# Substitutions in a nanobody against CutA

The target was the bacterial divalent-cation tolerance protein CutA: MTDAIVVLCTCPDQTRADLLCEQLLNQRLAACINQLSGVTSVYRWQGKVERATEIQLIIKSRQPLFAELQACIQANHPYEVPELLALPVSAGLPAYLDWLNEETA

The starting nanobody, numbered sequentially rather than by an antibody scheme, was: EVQLVESGGGVVQPGRSLRLSCAASGFTFKDYIMHWVRQAPGKGLEWIGNIFIKGVTAYNPSLKSLVTISRDDSTNTLYLQMNSLRAEDTAIYYCARTDPEDYDAYNPLAGIDSWGKGTLVTVSS

Structure prediction before any mutation:
Amino acid sequence: MTDAIVVLCTCPDQTRADLLCEQLLNQRLAACINQLSGVTSVYRWQGKVERATEIQLIIKSRQPLFAELQACIQANHPYEVPELLALPVSAGLPAYLDWLNEETA
Amino acid sequence: EVQLVESGGGVVQPGRSLRLSCAASGFTFKDYIMHWVRQAPGKGLEWIGNIFIKGVTAYNPSLKSLVTISRDDSTNTLYLQMNSLRAEDTAIYYCARTDPEDYDAYNPLAGIDSWGKGTLVTVSS
Repeated sequence: MTDAIVVLCTCPDQTRADLLCEQLLNQRLAACINQLSGVTSVYRWQGKVERATEIQLIIKSRQPLFAELQACIQANHPYEVPELLALPVSAGLPAYLDWLNEETA
Repeated sequence: EVQLVESGGGVVQPGRSLRLSCAASGFTFKDYIMHWVRQAPGKGLEWIGNIFIKGVTAYNPSLKSLVTISRDDSTNTLYLQMNSLRAEDTAIYYCARTDPEDYDAYNPLAGIDSWGKGTLVTVSS
């Protein structure tokens, strides 16, 4: 069993994505973060369907760190309610999971 | 046995600063989220803030500019720095802990499983 999680979080631009990644990695709240550009977000907000171009972060971390990771993102994220969803990792390459544990220890 | 012992309370003049300490024992301090909570006379509990295991802090928005929480994992000690004290800061100040697994970001008090006895701070001219 692993306590690894994948956390989904979107940013409005590259500058904020880079800042969040630097903060999370430096504090060892994440081991690895993928940044996917060219993401179009379509969502309902205050009765309207909205569209925005965003950067999708895919953050590799561990469940015991999620609350702290959330606090770090909220302190540095421009949105009051950012996308922030944790997905449990059901299985992974053992060496990769060991590395993830080491980098977030 | 989990023990949390606050110290540094006392009578202080308005406008001054005060640093409270909380000595922890009976558990692995570095693995727990630590909180400061206060209770003014005749009032309910007011969450001041917490510090997570990697050192990220979260604060009650109404107090954020007036307080700083820090921890020293090598001495198992939690600190609260309070600045520009006012009469309304008179309260019993409690140290408390939360297992990271039980932390509730919407209601941080809900996850607390152990409390100190508190230290009285009186802000009086």

Every structure and binding outcome here was computed, and none was measured.

## F52A and G55M

We began in the binder's CDR2 loop, with F52A and G55M. F52 had rested against the target's helical residues A67, E68 and A71, and the G55 backbone had hydrogen-bonded to E68.

The predicted effect on binding, judged against the starting design, was a large reduction, so that design remained the incumbent, our best so far. No reliable pose emerged. Losing the ring or crowding the loop at its glycine could each have been responsible.

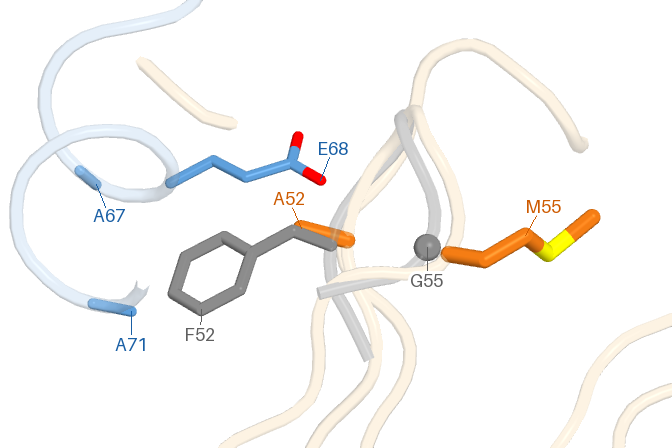
F52A and G55M are overlaid on the earlier pose, with old side chains gray, new ones orange, and target A67, E68 and A71 blue. In every panel, a dashed line is a polar contact in that particular model; the text counts only contacts that most of the models share.

## F52I and V56T

This variant replaced the same ring with isoleucine and added V56T. Binder V56 had touched target E68, A71 and C72, with a backbone hydrogen bond to E68.

When modeled, the pair appeared to impair binding severely, and the nanobody's placement was uncertain. Isoleucine may have been a poor substitute for a flat ring, while threonine put a hydroxyl where valine had offered a nonpolar surface.

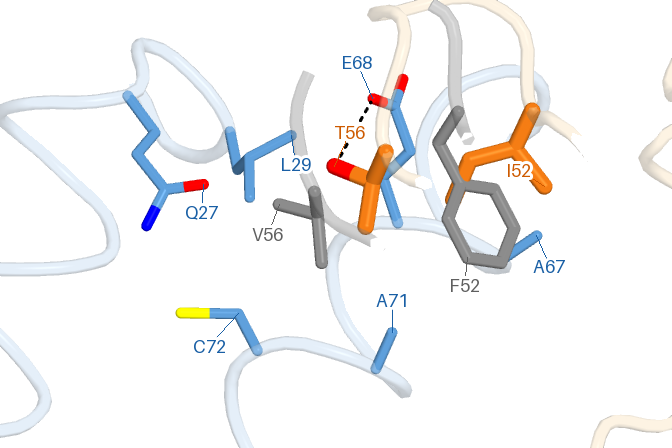
F52I and V56T are shown with target A67, E68, A71 and C72.

## K54R and Y103I

Next came K54R and, in CDR3, Y103I. Binder K54 had lain against target R28, L29, L65 and E68, hydrogen-bonding to the backbone of target T104 and A105 and, through its own backbone, to E68. Binder Y103 had touched target A67.

Predicted binding remained comparable, and the incumbent stayed. R54 kept the L65 and E68 contacts and bonded to the backbone of target R28 and T104, but sat near the like charge of target R62. Binder I53 lost its bond to E68, while I103 still touched A67. Gains and losses may have balanced.

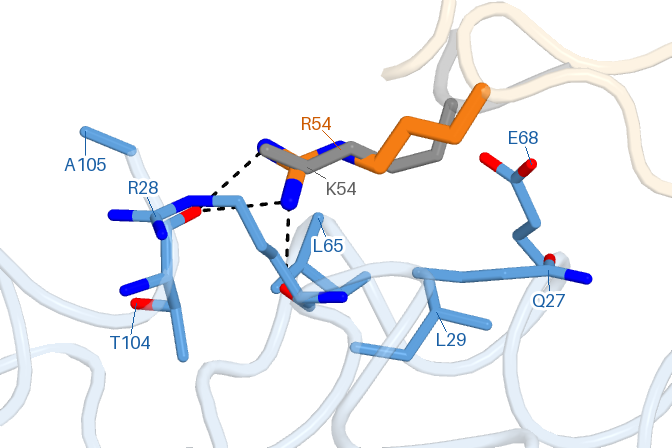
K54R is shown with target R28, L29, L65, E68, T104 and A105.

## I53F and G55Y

Here two aromatic rings entered CDR2. Binder I53 had leaned on target L65, and the backbones of both I53 and G55 had bonded to target E68.

Against the incumbent, the computed verdict was far worse, with no dependable pose to inspect. The added bulk may have kept the loop from closing around E68.

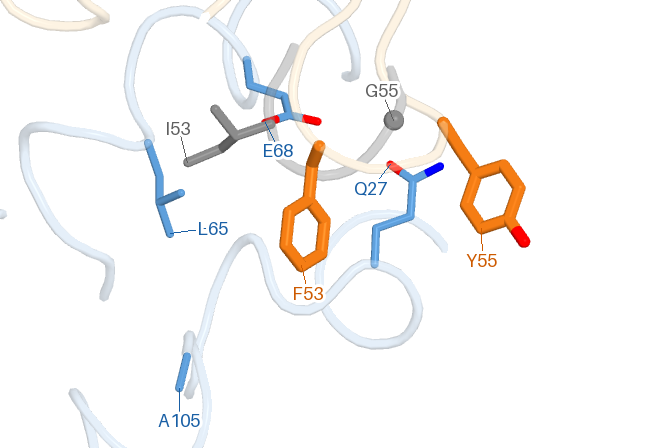
I53F and G55Y are overlaid on the earlier pose, near target Q27, L65 and E68.

## F52K and V56M

F52K and V56M changed two binder residues that had shared the surface of target E68 and A71.

In models of the complex, this variant bound far less favorably than the incumbent and found no convincing position. You might have expected lysine to pair with E68, but that glutamate was already engaged by the loop's backbone. Two long, flexible side chains plausibly fitted the helix less well.

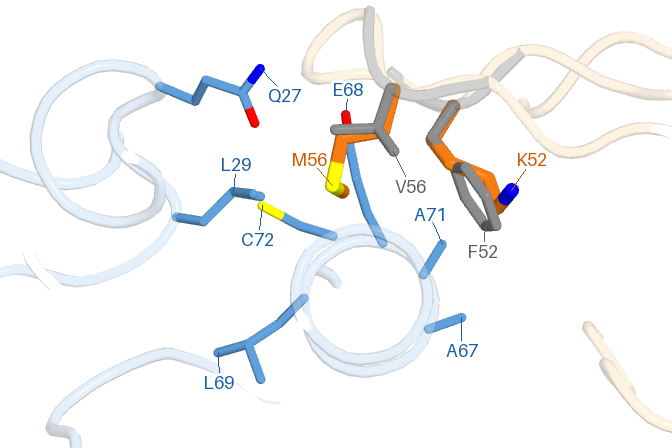
F52K and V56M are overlaid on the earlier pose, beside target A67, E68, A71 and C72.

## I53P and A105H

I53P replaced the binder residue that had touched target L65 and bonded to E68. A105H enlarged the binder's own A105, in CDR3, which had only grazed target Q70.

As a result, predicted affinity increased, and this variant became the incumbent. H105 settled against target A67, Q70 and A71 and hydrogen-bonded to Q70. P53, lacking a backbone NH, kept only a faint contact with E68. The histidine's gains probably outweighed the proline's losses, though neither substitution was tested alone.

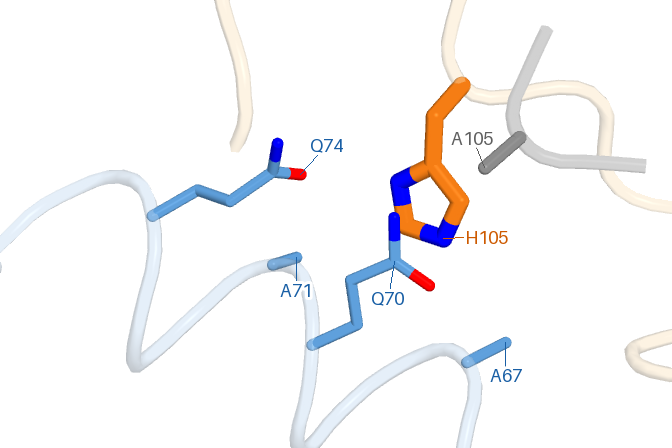
A105H is shown with target A67, Q70, A71 and Q74.

## K54T and G55R

On that new background, K54T and G55R moved a positive charge one place along the binder. K54 had reached target R28, L29, L65 and the chain's C-terminal end, and both old residues had bonded to target E68.

The modeled effect on binding was a steep reduction, and no trustworthy pose remained. Threonine was probably too short to replace lysine, and arginine may have strained the turn.

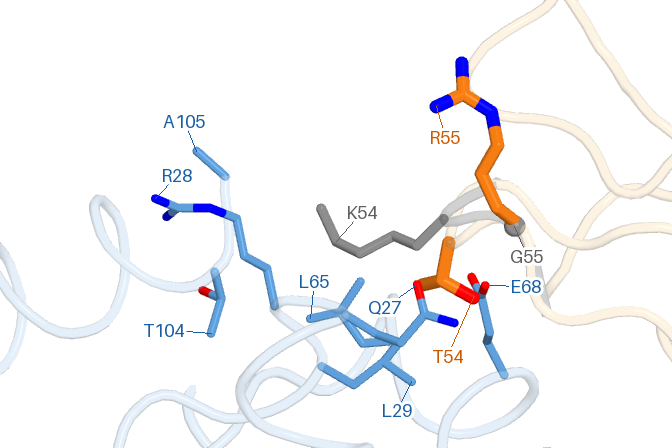
K54T and G55R are overlaid on the earlier pose, with target R28, L65, E68 and T104.

## F52N

This time there was a single substitution, F52N, at the binder ring that had covered target A67, E68 and A71.

In the model, it appeared to weaken binding drastically, leaving the pose unresolved. Here the loss could be assigned to position 52. A small polar amide presumably could not replace a broad hydrophobic face over two alanines.

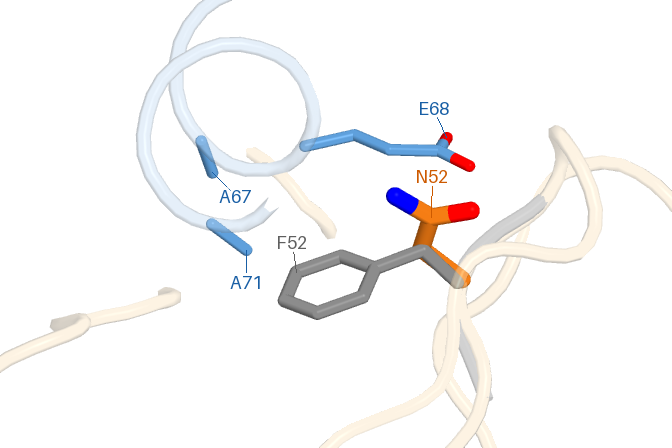
F52N is overlaid on the earlier pose, against target A67, E68 and A71.

## K54T and V56Y

K54T returned, now with V56Y. The binder's lysine had reached target T104 and A105, and its valine had sat against target E68, A71 and C72.

Predicted binding deteriorated sharply, and the new contacts could not be read with confidence. The lysine's lost reach was again a suspect, but tyrosine may also have been too large for the valine's place.

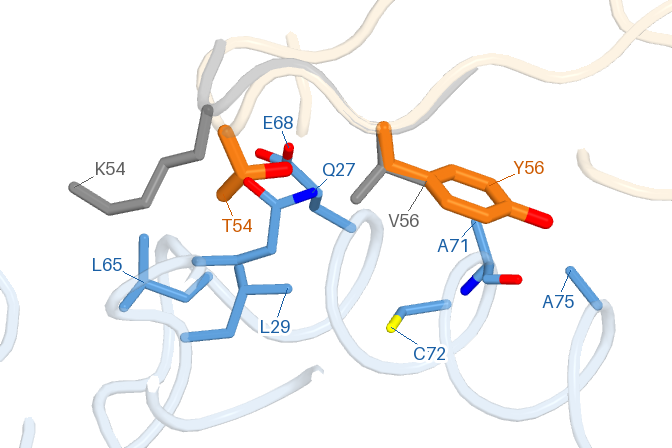
K54T and V56Y are overlaid on the earlier pose, with target L29, L65, E68, A71 and C72.

## G55H and V56K

G55H and V56K altered binder neighbors whose backbones had both bonded to target E68, with the valine also touching A71 and C72.

Set beside the incumbent, the variant was computed to be far worse and had no settled pose. Offering E68 a positive charge had again failed to help, perhaps because larger side chains disturbed the backbone that held it.

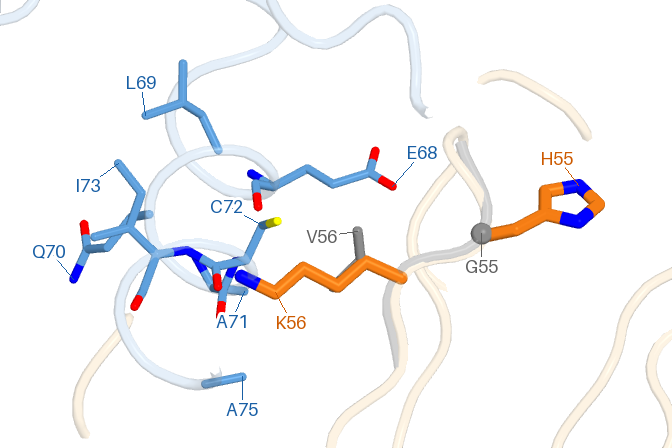
G55H and V56K are overlaid on the earlier pose, along target E68, A71, C72 and A75.

## F52T and V56Y

This variant removed a ring at binder position 52 and added one at 56. Both old residues had pressed against target E68 and A71.

In the modeled complex, it bound much less favorably than the incumbent, with no clear placement. A ring at 56 apparently could not make up for the one lost at 52.

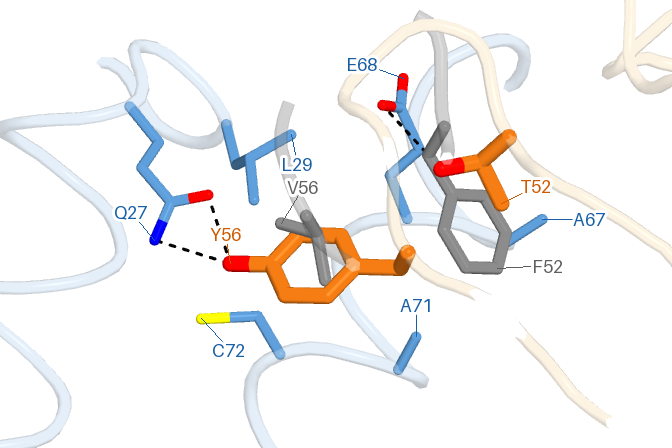
F52T and V56Y are shown with target A67, E68, A71 and C72.

## E101L

We then came to E101L, in CDR3, where the binder's glutamate had made no lasting contact with the target.

With this one substitution, predicted affinity rose, and E101L joined I53P and A105H in the incumbent. L101 lay against target Q63. Leucine probably supplied packing at the edge of the site, where a charged glutamate had preferred water.

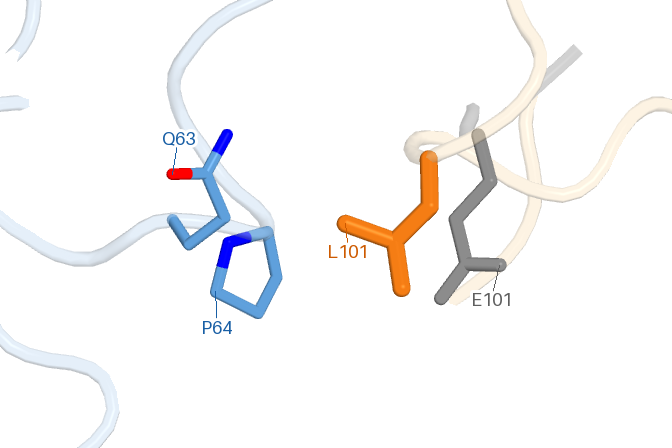
E101L is shown with target Q63 and P64.

## K30R and P53M

K30R changed a CDR1 residue with no stable target contact. P53M replaced the binder proline that had just brushed target E68.

The predicted effect on binding was an improvement, and both substitutions were carried forward. M53 restored the packing on target L65 and the backbone bond to E68, and binder P100 now met target P64. R30 still made no regular contact, so methionine was the likelier contributor, although the pair was not separated.

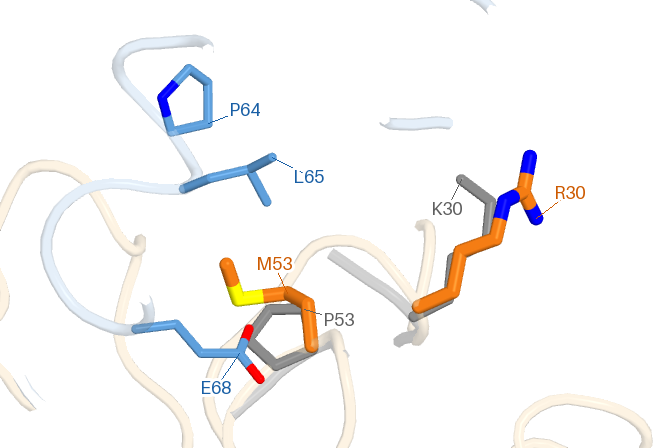
K30R and P53M are shown with target P64, L65 and E68.

## F52V and P100W

F52V shrank the binder side chain over target A67, E68 and A71, while P100W enlarged the one against target P64.

As modeled, the combination appeared to damage binding badly, and no credible pose was found. Losing F52 might have been enough, as with F52N, so we learned little about the tryptophan.

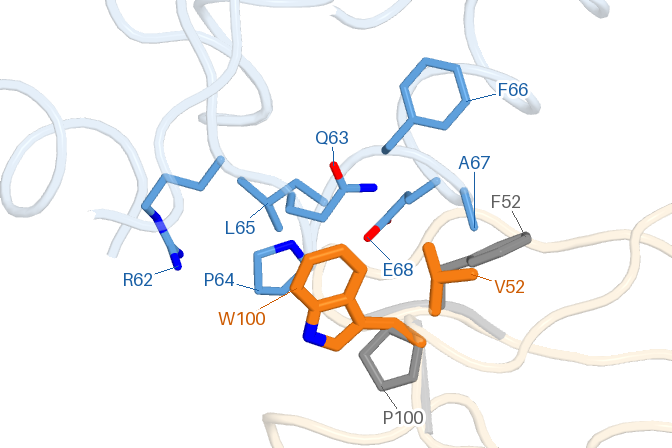
F52V and P100W are overlaid on the earlier pose, near target Q63, P64, A67 and E68.

## H105Q

H105Q came alone. In the incumbent, binder H105 had rested on target A67 and Q70, hydrogen-bonding to Q70 and to the A67 backbone.

Computed binding stayed about the same, and histidine was retained. Q105 kept only the hydrogen bond to Q70, which suggested that this polar link mattered more than the ring's packing.

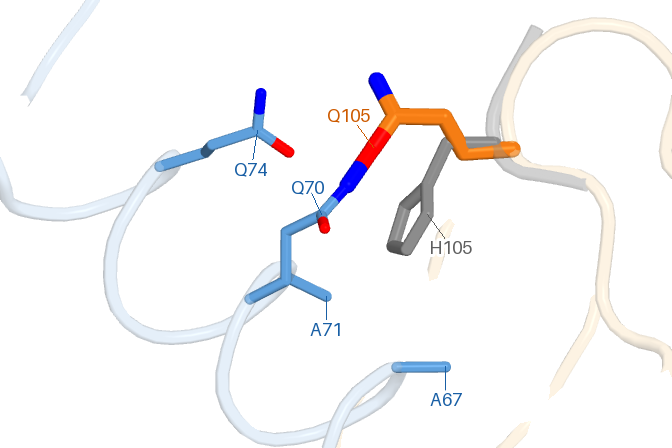
H105Q is shown with target A67, Q70, A71 and Q74.

## F52H and K54H

Two histidines entered CDR2 here. Binder F52 had covered target A67, E68 and A71, and K54 had stretched past target R28, L29, L65 and E68 to T104 and A105.

The prediction, relative to the incumbent, was far worse. H52 touched A67 and E68 but lost A71. H54 kept the lysine's packing and gained hydrogen bonds with target Q27 and R28, while losing the one to target A105. The lost A71 contact or positive charge may have mattered, but the contacts did not explain so large a drop.

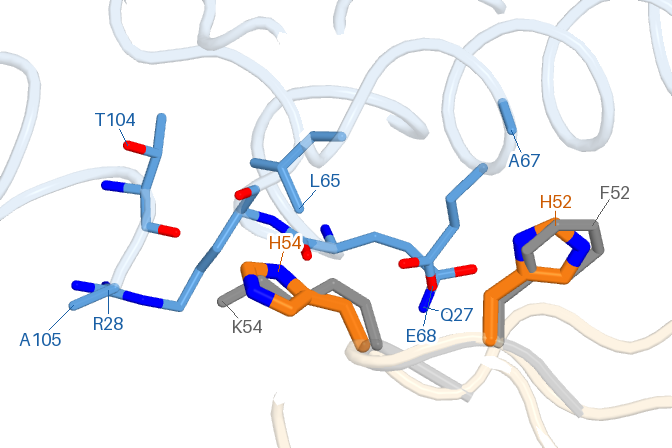
F52H and K54H are shown with target Q27, R28, A67, E68 and T104.

## M53P and H105P

This variant put proline at binder positions 53 and 105. M53 had touched target L65 and bonded to E68, while H105 had engaged target A67 and Q70.

In the computed complex, it bound less favorably than the incumbent and was not kept. The prolines only skimmed E68 and Q70, respectively. Neither could donate a hydrogen bond, which, along with the lost packing, probably explained the decline.

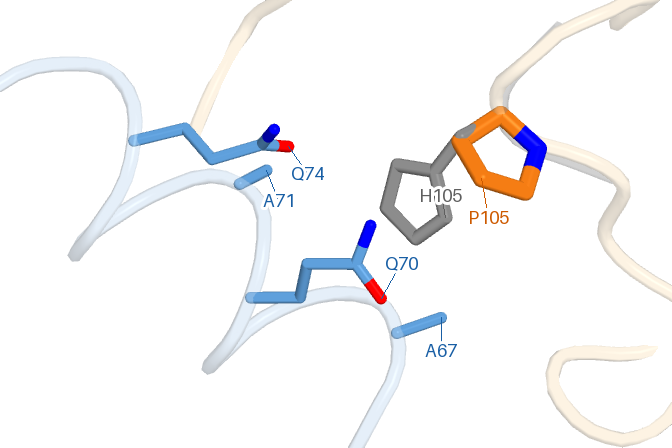
H105P is shown with target A67, Q70, A71 and Q74.

## K30R, I53M, E101L and A105H together

The best design overall carried these substitutions. It was predicted to bind far better than the start, with a confidently modeled interface.

Its sequence was: EVQLVESGGGVVQPGRSLRLSCAASGFTFRDYIMHWVRQAPGKGLEWIGNIFMKGVTAYNPSLKSLVTISRDDSTNTLYLQMNSLRAEDTAIYYCARTDPLDYDHYNPLAGIDSWGKGTLVTVSS

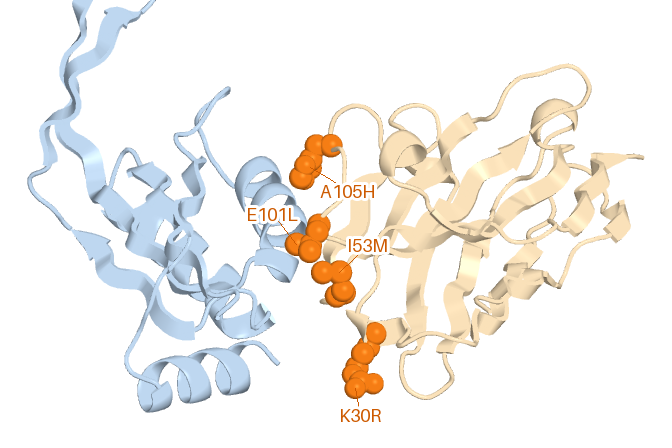
The final complex is shown with the target pale blue, the binder pale orange, and side chains that differ from the start as orange spheres.

So what did CutA want from a binder? The predictions favored a CDR2 loop whose backbone, from positions 53 to 56, hydrogen-bonded to target E68. Around that anchor, they favored phenylalanine at 52 over target A67 and A71, a hydrophobic residue such as methionine at 53 against target L65, and a long, positive side chain at 54 reaching the target's C-terminal backbone. Glycine at 55 and compact valine at 56 completed the loop, though neither was changed alone.

CDR3 offered more freedom. There the predictions favored leucine at 101 against target Q63, and a hydrogen-bonding histidine or glutamine at 105 for target Q70. Binder P100 rested on target P64, and either tyrosine or isoleucine at 103 could cover target A67.

As for what to avoid, every variant that replaced binder F52, G55 or V56, or shortened K54, was predicted to bind far worse, including those that offered target E68 a new positive charge. Prolines at both 53 and 105 cost less, but still lost ground. The predictions favored preserving the CDR2 anchor and adding contacts around it.